# Substitutions in a nanobody designed against an ASCH domain-containing protein

The starting design was a 120-residue nanobody (VHH) modelled against an ASCH domain-containing protein, which it met with its framework as well as its three complementarity-determining regions (CDRs).

Target sequence: MEYRVRAKFVLKKLPAFYQVLVDGTVANQKPDGAEIVSSMKQAKITGPDTIEWFETCYCPSPLKHERETVYDEYLENIETDLVQERGEIEGDSFWSFLEIHSKT

Starting nanobody sequence: EVQLVESGGGLVQAGGSLRLSCAASGFTVGDYFMDWYRQAPGKQRVVVASIKTDGVTVYSNSVKGRFTISRDNAKNTVYLQMNSLKPEDTAVYYCAAFKTSEDGTLIVYWGQGTQVTVSS

Predicted structure:
Amino acid sequence: MEYRVRAKFVLKKLPAFYQVLVDGTVANQKPDGAEIVSSMKQAKITGPDTIEWFETCYCPSPLKHERETVYDEYLENIETDLVQERGEIEGDSFWSFLEIHSKT
Amino acid sequence: EVQLVESGGGLVQAGGSLRLSCAASGFTVGDYFMDWYRQAPGKQRVVVASIKTDGVTVYSNSVKGRFTISRDNAKNTVYLQMNSLKPEDTAVYYCAAFKTSEDGTLIVYWGQGTQVTVSS
């Protein structure tokens, strides 16, 4: 199933979030770690502290495993909408923002 | 009323230099994170440099060592010194200011952009 996901990022959590996304911690997580990293690299900033992306999930509840293992630690107010197919999201690169604002 | 006004863009040959300015009014630049973004034709807009409230500077890997962000509090202005320019630096450059308000909301202001074109 395809979901359009919206969440708030937290500026002071970005260094720790970036670290787990690039050091292999998330990427090596089964079954969904590689998709989580890919999703964050494709995520768009759609409001002052809001990001949106598409994610494929087969969980009984939307993104249950991804939230419990990664997203709930670093993001807030996670909302999901089931969609028929991935569309386009207009916004600035979250990954670019994350790279800059994760350094001390 | 808040405004950010970029200036200093133009046409320059590869290997050349430009200095962009971002003049702020309605707030003090030292109280905000000040970012430079750029958007190349057909590409998404990305952050290339930031100066934090404590003066710490951060750069994307694509510009590190070539670009320098700085702040002049007396003029309430932020600068981007761009050296060793390459054709891939061609973009509209935007200044942005942001901080977290007391209630946790992110406040963001944008400039209108200034065009930089680097010819080979």
């Amino acid at each position: 199933m395809e979901y359009r996901v919206r969440a708030k990022f937290v500026l002071k959590k970005l260094p720790a979030f970036y670290q787990v996304l690039v050091d292999g911690t998330v990427a090596n997580q089964k079954p969904d770690g590689a998709e989580i990293v890919s999703s964050m690299k494709q995520a768009k900033i759609t409001g002052p502290d809001t990001i949106e992306w598409f994610e494929t999930c087969y969980c009984p509840s939307p993104l249950k495993h991804e939230r419990e293992t990664v997203y709930d630690e670093y993001l807030e107010n996670i909302e999901t909408d089931l969609v028929q197919e991935r569309g386009e999201i207009e916004g600035d690169s979250f990954w670019s923002f994350l790279e800059i604002h994760s350094k001390t | 009323e808040v405004q950010l006004v970029e200036s200093g863009g133009g046409l320059v040959q590869a290997g050349g230099s430009l200095r962009l300015s971002c003049a702020a009014s309605g707030f003090t630049v030292g109280d905000y994170f000040m970012d430079w973004y750029r958007q190349a034709p057909g590409k998404q807009r990305v952050v290339v440099a930031s100066i934090k409230t404590d003066g710490v500077t951060v750069y994307s890997n694509s510009v590190k060592g070539r670009f320098t962000i700085s702040r002049d509090n007396a003029k309430n202005t932020v600068y981007l010194q761009m050296n060793s320019l390459k054709p891939e630096d061609t973009a509209v450059y935007y200044c942005a200011a942001f901080k977290t308000s007391e209630d946790g909301t992110l406040i963001v202001y944008w400039g209108q952009g200034t065009q930089v074109t680097v010819s080979s």

All structures were predicted and all effects computed by comparing the modelled interfaces; nothing was measured. Residues were numbered sequentially along each chain, without an antibody numbering scheme.

Binder framework residues Gln44 to Val47 lay along target loop residues Asp92 and Ser93 and the adjoining helix, with binder Arg45 forming a salt bridge to target Asp92. From the CDRs, Asp35 hydrogen-bonded to target His101, Phe33 and Phe98 rested on target Leu11, and Leu106 and Val108 met target Pro48. Each step altered the best design so far, termed the parent, and was compared with it.

## 1. p.Val58Tyr

After p.Val58Tyr, the binder showed a predicted loss in affinity relative to the parent. In CDR2, Val58 had rested against target Ile100 and Lys103, whereas the variant could not be placed reliably. The bulky ring may have fitted this site less well than a compact aliphatic group, and valine was retained.

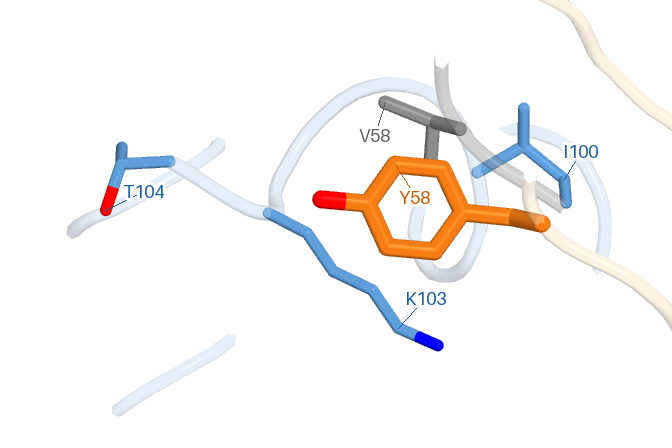
Binder p.Val58Tyr, with the old side chain in gray, the new one in orange, and target Ile100, Lys103 and Thr104 in blue. Here and below, any dashes link polar atoms that lie close in one sampled model; a bond that most other predictions lack is treated as absent in the text.

## 2. p.Thr100Leu

Once p.Thr100Leu was introduced, the binder was predicted to bind more loosely. Thr100 in CDR3 had only grazed target Leu11. Although a longer hydrophobic side chain could in principle extend that contact, the variant had no dependable binding arrangement, and the cause remained unclear. Threonine was kept.

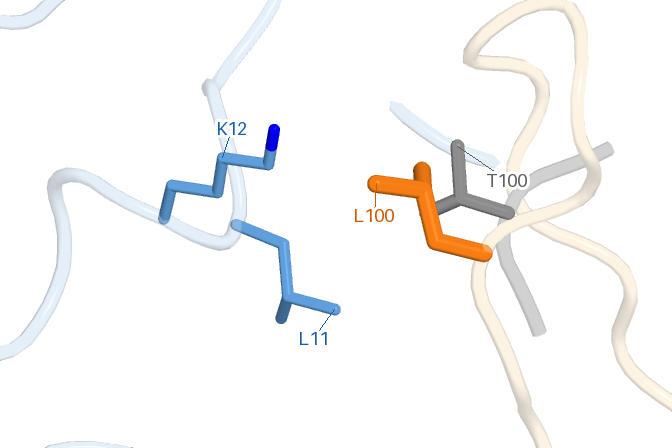
Binder p.Thr100Leu beside target Leu11 and Lys12.

## 3. p.Ser50Met

The p.Ser50Met variant was expected to be less able to bind the target. Ser50 in CDR2 had made marginal contact with target helix residues Ile100 and His101, and with methionine the binder's placement became uncertain. There may have been too little room for a long side chain, and serine stayed.

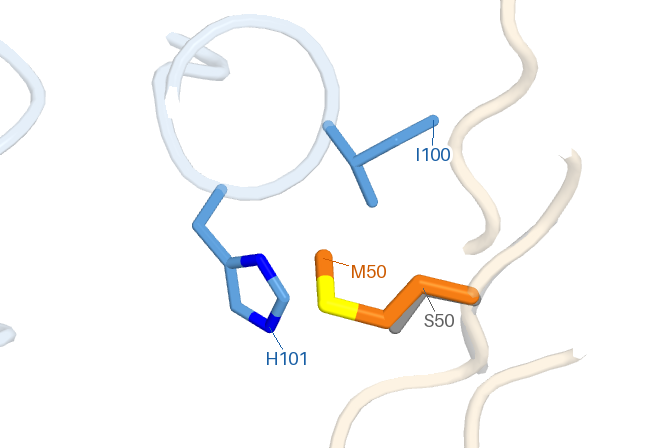
Binder p.Ser50Met beside target Ile100 and His101.

## 4. p.Phe98Leu

In the model, p.Phe98Leu appeared to leave the binder far better at binding the target. Phe98 in CDR3 had contacted target Leu11, Phe97 and His101, while leucine lay against Phe97 alone. Since direct contact decreased, one plausible explanation was that a smaller, still hydrophobic side chain let the surrounding surfaces settle together. This variant became the parent.

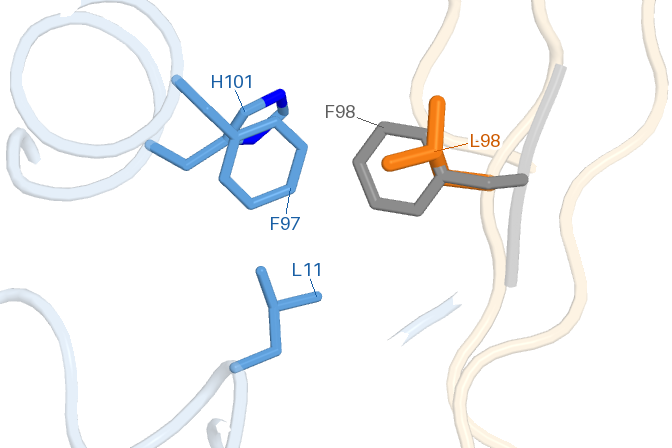
Binder p.Phe98Leu with target Leu11, Phe97 and His101.

## 5. p.Leu98Ser

After p.Leu98Ser, computed affinity fell far below that of the parent. Binder Leu98 had leaned on target Phe97, but the serine variant yielded no trustworthy complex. Together with step 4, this suggested that the position needed a medium-sized hydrophobic group, which small, polar serine could not supply. Leucine was retained.

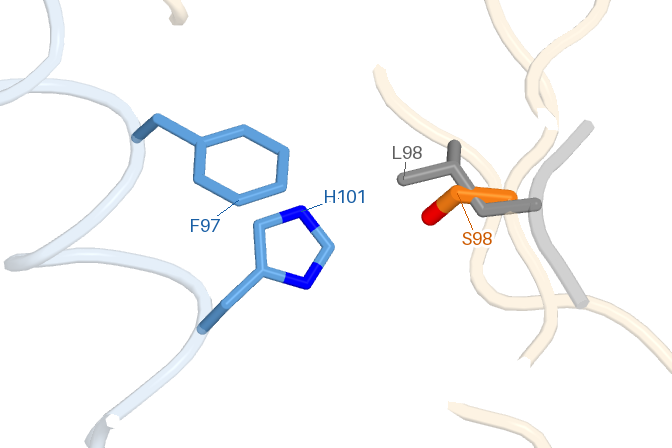
Binder p.Leu98Ser with target Phe97 and His101.

## 6. p.Phe33Leu

With p.Phe33Leu in place, the binder was predicted to bind about as before. In this parent, Phe33 of CDR1 touched both target Leu11 and His101, and leucine preserved only the His101 contact. The ring's reach to Leu11 therefore seemed to contribute little. The substitution was not carried forward.

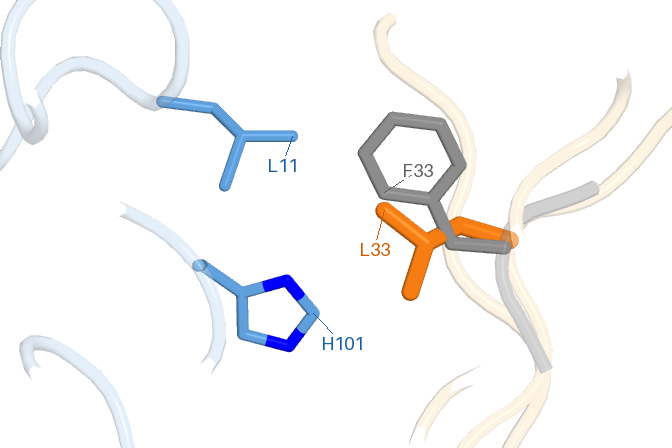
Binder p.Phe33Leu near target Leu11 and His101.

## 7. p.Thr105Asn

The p.Thr105Asn variant was predicted to be better able to bind the target. Thr105 in CDR3 had scarcely reached target Lys8 and Asp49, whereas asparagine formed a hydrogen bond to Lys8, a strand residue. Its amide extends farther than the threonine hydroxyl, which probably brought an acceptor within range of the lysine. This variant became the parent.

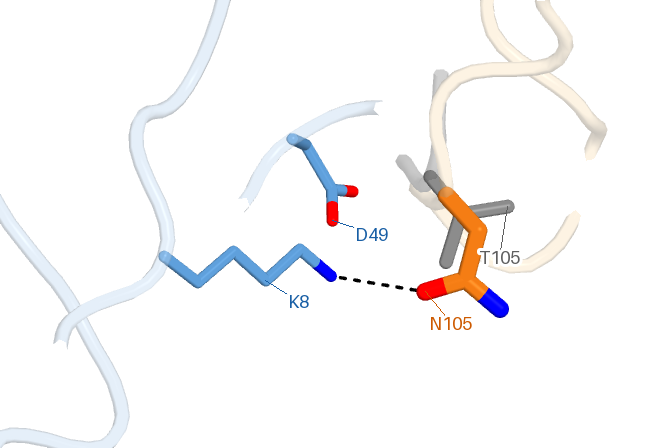
Binder p.Thr105Asn near target Lys8 and Asp49.

## 8. p.Leu106Ile

As modelled, p.Leu106Ile left the binder far worse at binding the target. Both isomers at this CDR3 position sat against target Phe9, Pro48 and Asp49, but the backbone hydrogen bond with Asp49 disappeared with isoleucine. Branching next to the main chain may have shifted the loop enough to break it. Leucine was kept.

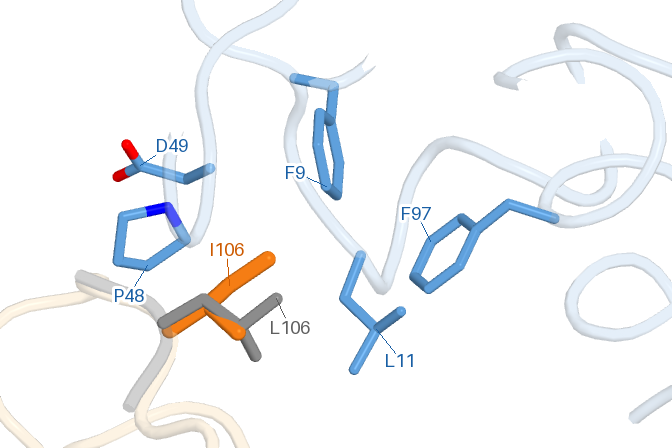
Binder p.Leu106Ile among target Phe9, Leu11, Pro48, Asp49 and Phe97.

## 9. p.Gly104Asp

After p.Gly104Asp, the binder showed a predicted gain in affinity over the parent. Gly104 in CDR3 had made a backbone hydrogen bond to target Lys8. Aspartate instead lay against target Val10 and Lys12 and formed a salt bridge with the latter. Added packing and a complementary charge apparently outweighed the lost bond, and this variant became the parent.

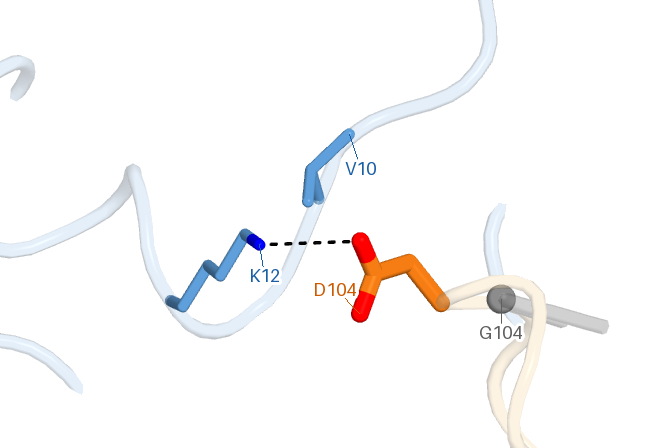
Binder p.Gly104Asp with target Val10 and Lys12.

## 10. p.Val58Tyr

Once p.Val58Tyr was made in the updated parent, the binder was predicted to bind more loosely. This time the complex could be interpreted: tyrosine kept the contact with target Lys103 and hydrogen-bonded to the backbone of target Thr104, but lost valine's packing against target Ile100. A polar bond at the chain's end was probably poor compensation for hydrophobic contact with the helix. Valine again stayed.

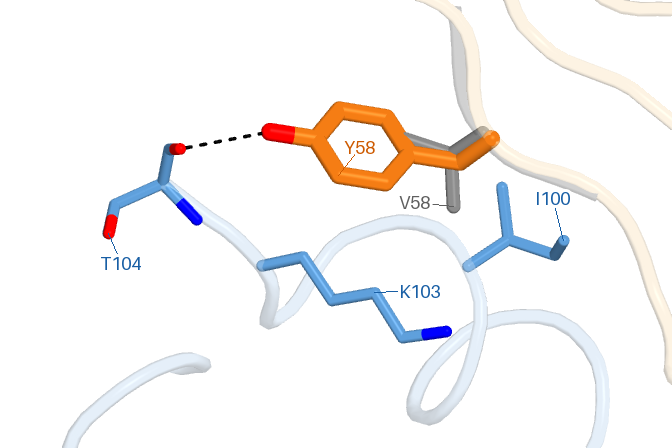
Binder p.Val58Tyr with target Ile100, Lys103 and Thr104.

## 11. p.Val56Thr

The p.Val56Thr variant was expected to be about as able to bind as the parent. Either side chain at this CDR2 position merely brushed target Thr104, so exchanging a methyl group for a hydroxyl presumably had little to act on. The parent was unchanged.

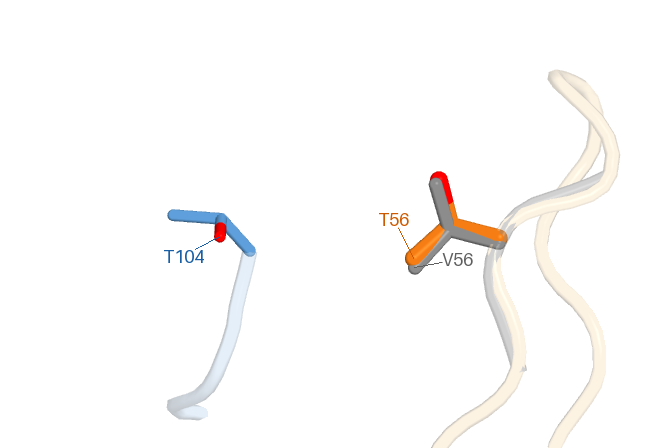
Binder p.Val56Thr beside target Thr104.

## 12. p.Asp35Leu

In the model, p.Asp35Leu appeared to leave the binder much worse at binding the target. Asp35 in CDR1 had hydrogen-bonded to target His101, and no reliable arrangement was obtained for the variant. A leucine side chain cannot form that bond, which suggested that the histidine needed a polar partner here. Aspartate was retained.

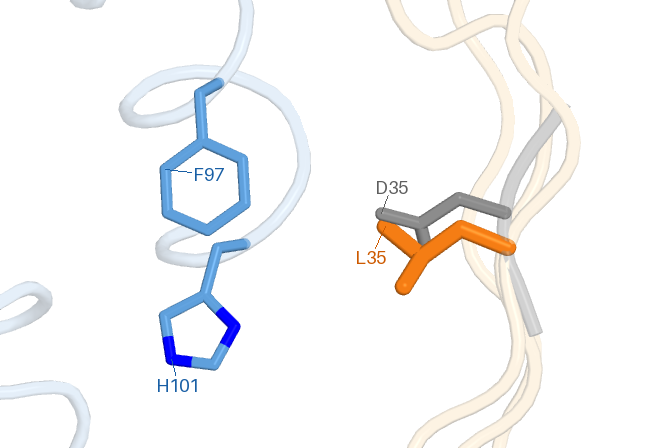
Binder p.Asp35Leu near target Phe97 and His101.

## 13. p.Asn105Gly

After p.Asn105Gly, the binder showed a computed loss in affinity. The hydrogen bond to target Lys8 gave way to faint contact with Lys8 and Asp49. In addition, binder Asp104 lost its packing against target Val10 and Lys12, and binder Leu106 lost its backbone hydrogen bond with target Asp49. Asparagine, which was kept, may thus have steadied a stretch of CDR3 that flexible glycine could not.

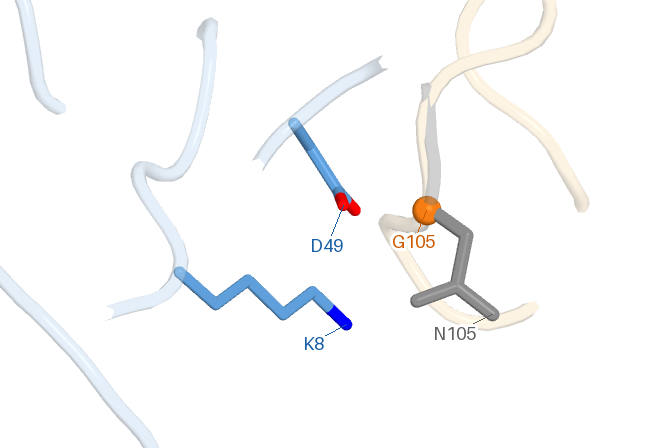
Binder p.Asn105Gly with target Lys8 and Asp49.

## 14. p.Asn105Asp

With p.Asn105Asp in place, the binder was predicted to bind much as before. The hydrogen bond to target Lys8 became a salt bridge, but the new carboxylate also lay near the negatively charged target Asp49. Attraction and repulsion may have roughly cancelled, and asparagine remained.

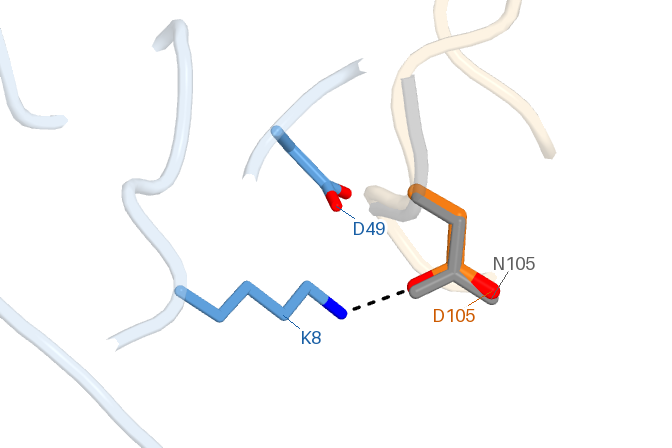
Binder p.Asn105Asp with target Lys8 and Asp49.

## 15. p.Tyr59Phe

The p.Tyr59Phe variant was computed to be about equally able to bind the target. Both aromatic residues at this CDR2 position made only glancing contact with target Ile100 and Lys103, so the hydroxyl seemed dispensable at the interface. The parent kept tyrosine.

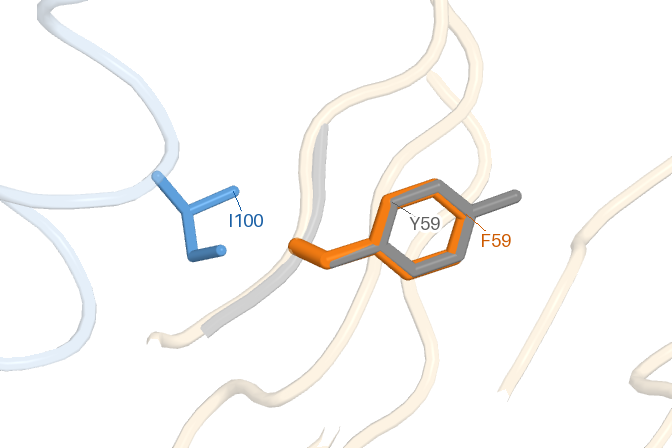
Binder p.Tyr59Phe beside target Ile100.

## 16. p.Lys52Phe

As modelled, p.Lys52Phe left the binder far worse at binding the target. Lys52 in CDR2 had hydrogen-bonded to the backbone of target Lys103 in the starting design, but in this parent it only skirted target Ile100 and Lys103. The variant could not be positioned with confidence. Such light contacts did not explain so large a loss, although the rigid ring may have been hard to accommodate. Lysine was retained.

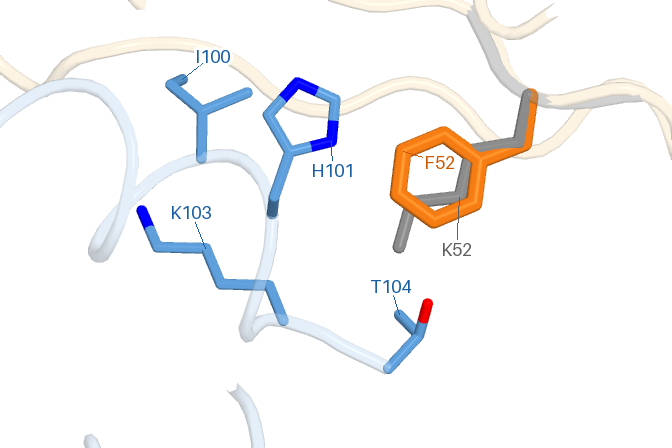
Binder p.Lys52Phe, laid onto the earlier design's pose, with target Ile100, His101, Lys103 and Thr104.

## 17. p.Thr100Ser

After p.Thr100Ser, predicted affinity was roughly on a par with the parent's. Serine, like threonine, made minimal contact with target Leu11. Read alongside step 2, this suggested that the position suited small polar residues better than a larger hydrophobic one. The substitution was not carried forward.

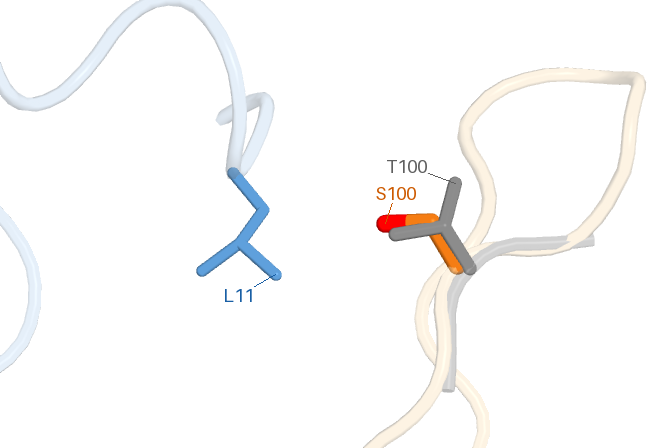
Binder p.Thr100Ser beside target Leu11.

## Final design and target preferences

The best design overall carried p.Phe98Leu/p.Gly104Asp/p.Thr105Asn, all in CDR3, and was predicted to bind far better than the starting design, with a confidently modelled interface.

Final nanobody sequence: EVQLVESGGGLVQAGGSLRLSCAASGFTVGDYFMDWYRQAPGKQRVVVASIKTDGVTVYSNSVKGRFTISRDNAKNTVYLQMNSLKPEDTAVYYCAALKTSEDDNLIVYWGQGTQVTVSS

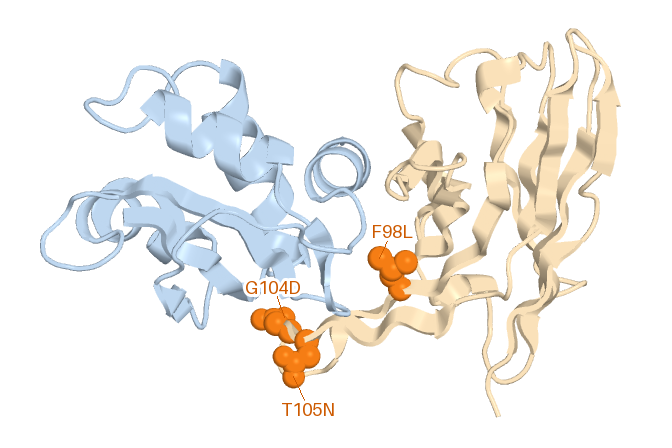
The final complex, with the target in pale blue, the binder in pale orange and the side chains that differ from the start as orange spheres.

Against the target helix bearing Phe97, Ile100 and His101, the predictions favored a medium-sized aliphatic residue at binder position 98, compact valine at 58 and hydrogen-bonding aspartate at 35. Binder framework residues 44 to 47 contacted this helix and the preceding loop in both the starting and final designs, but were never varied.

Further along CDR3, the predictions favored aspartate at 104 opposite target Lys12, and a polar side chain at 105 able to reach target Lys8, where negative charge added nothing. At 106 they favored leucine, which preserved the backbone hydrogen bond with target Asp49.

Binder positions 33, 56, 59 and 100 tolerated conservative substitutions without predicted benefit. The predictions favored avoiding the bulkier residues tried at 50, 52, 58 and 100, as well as phenylalanine or serine at 98, leucine at 35, glycine at 105 and isoleucine at 106.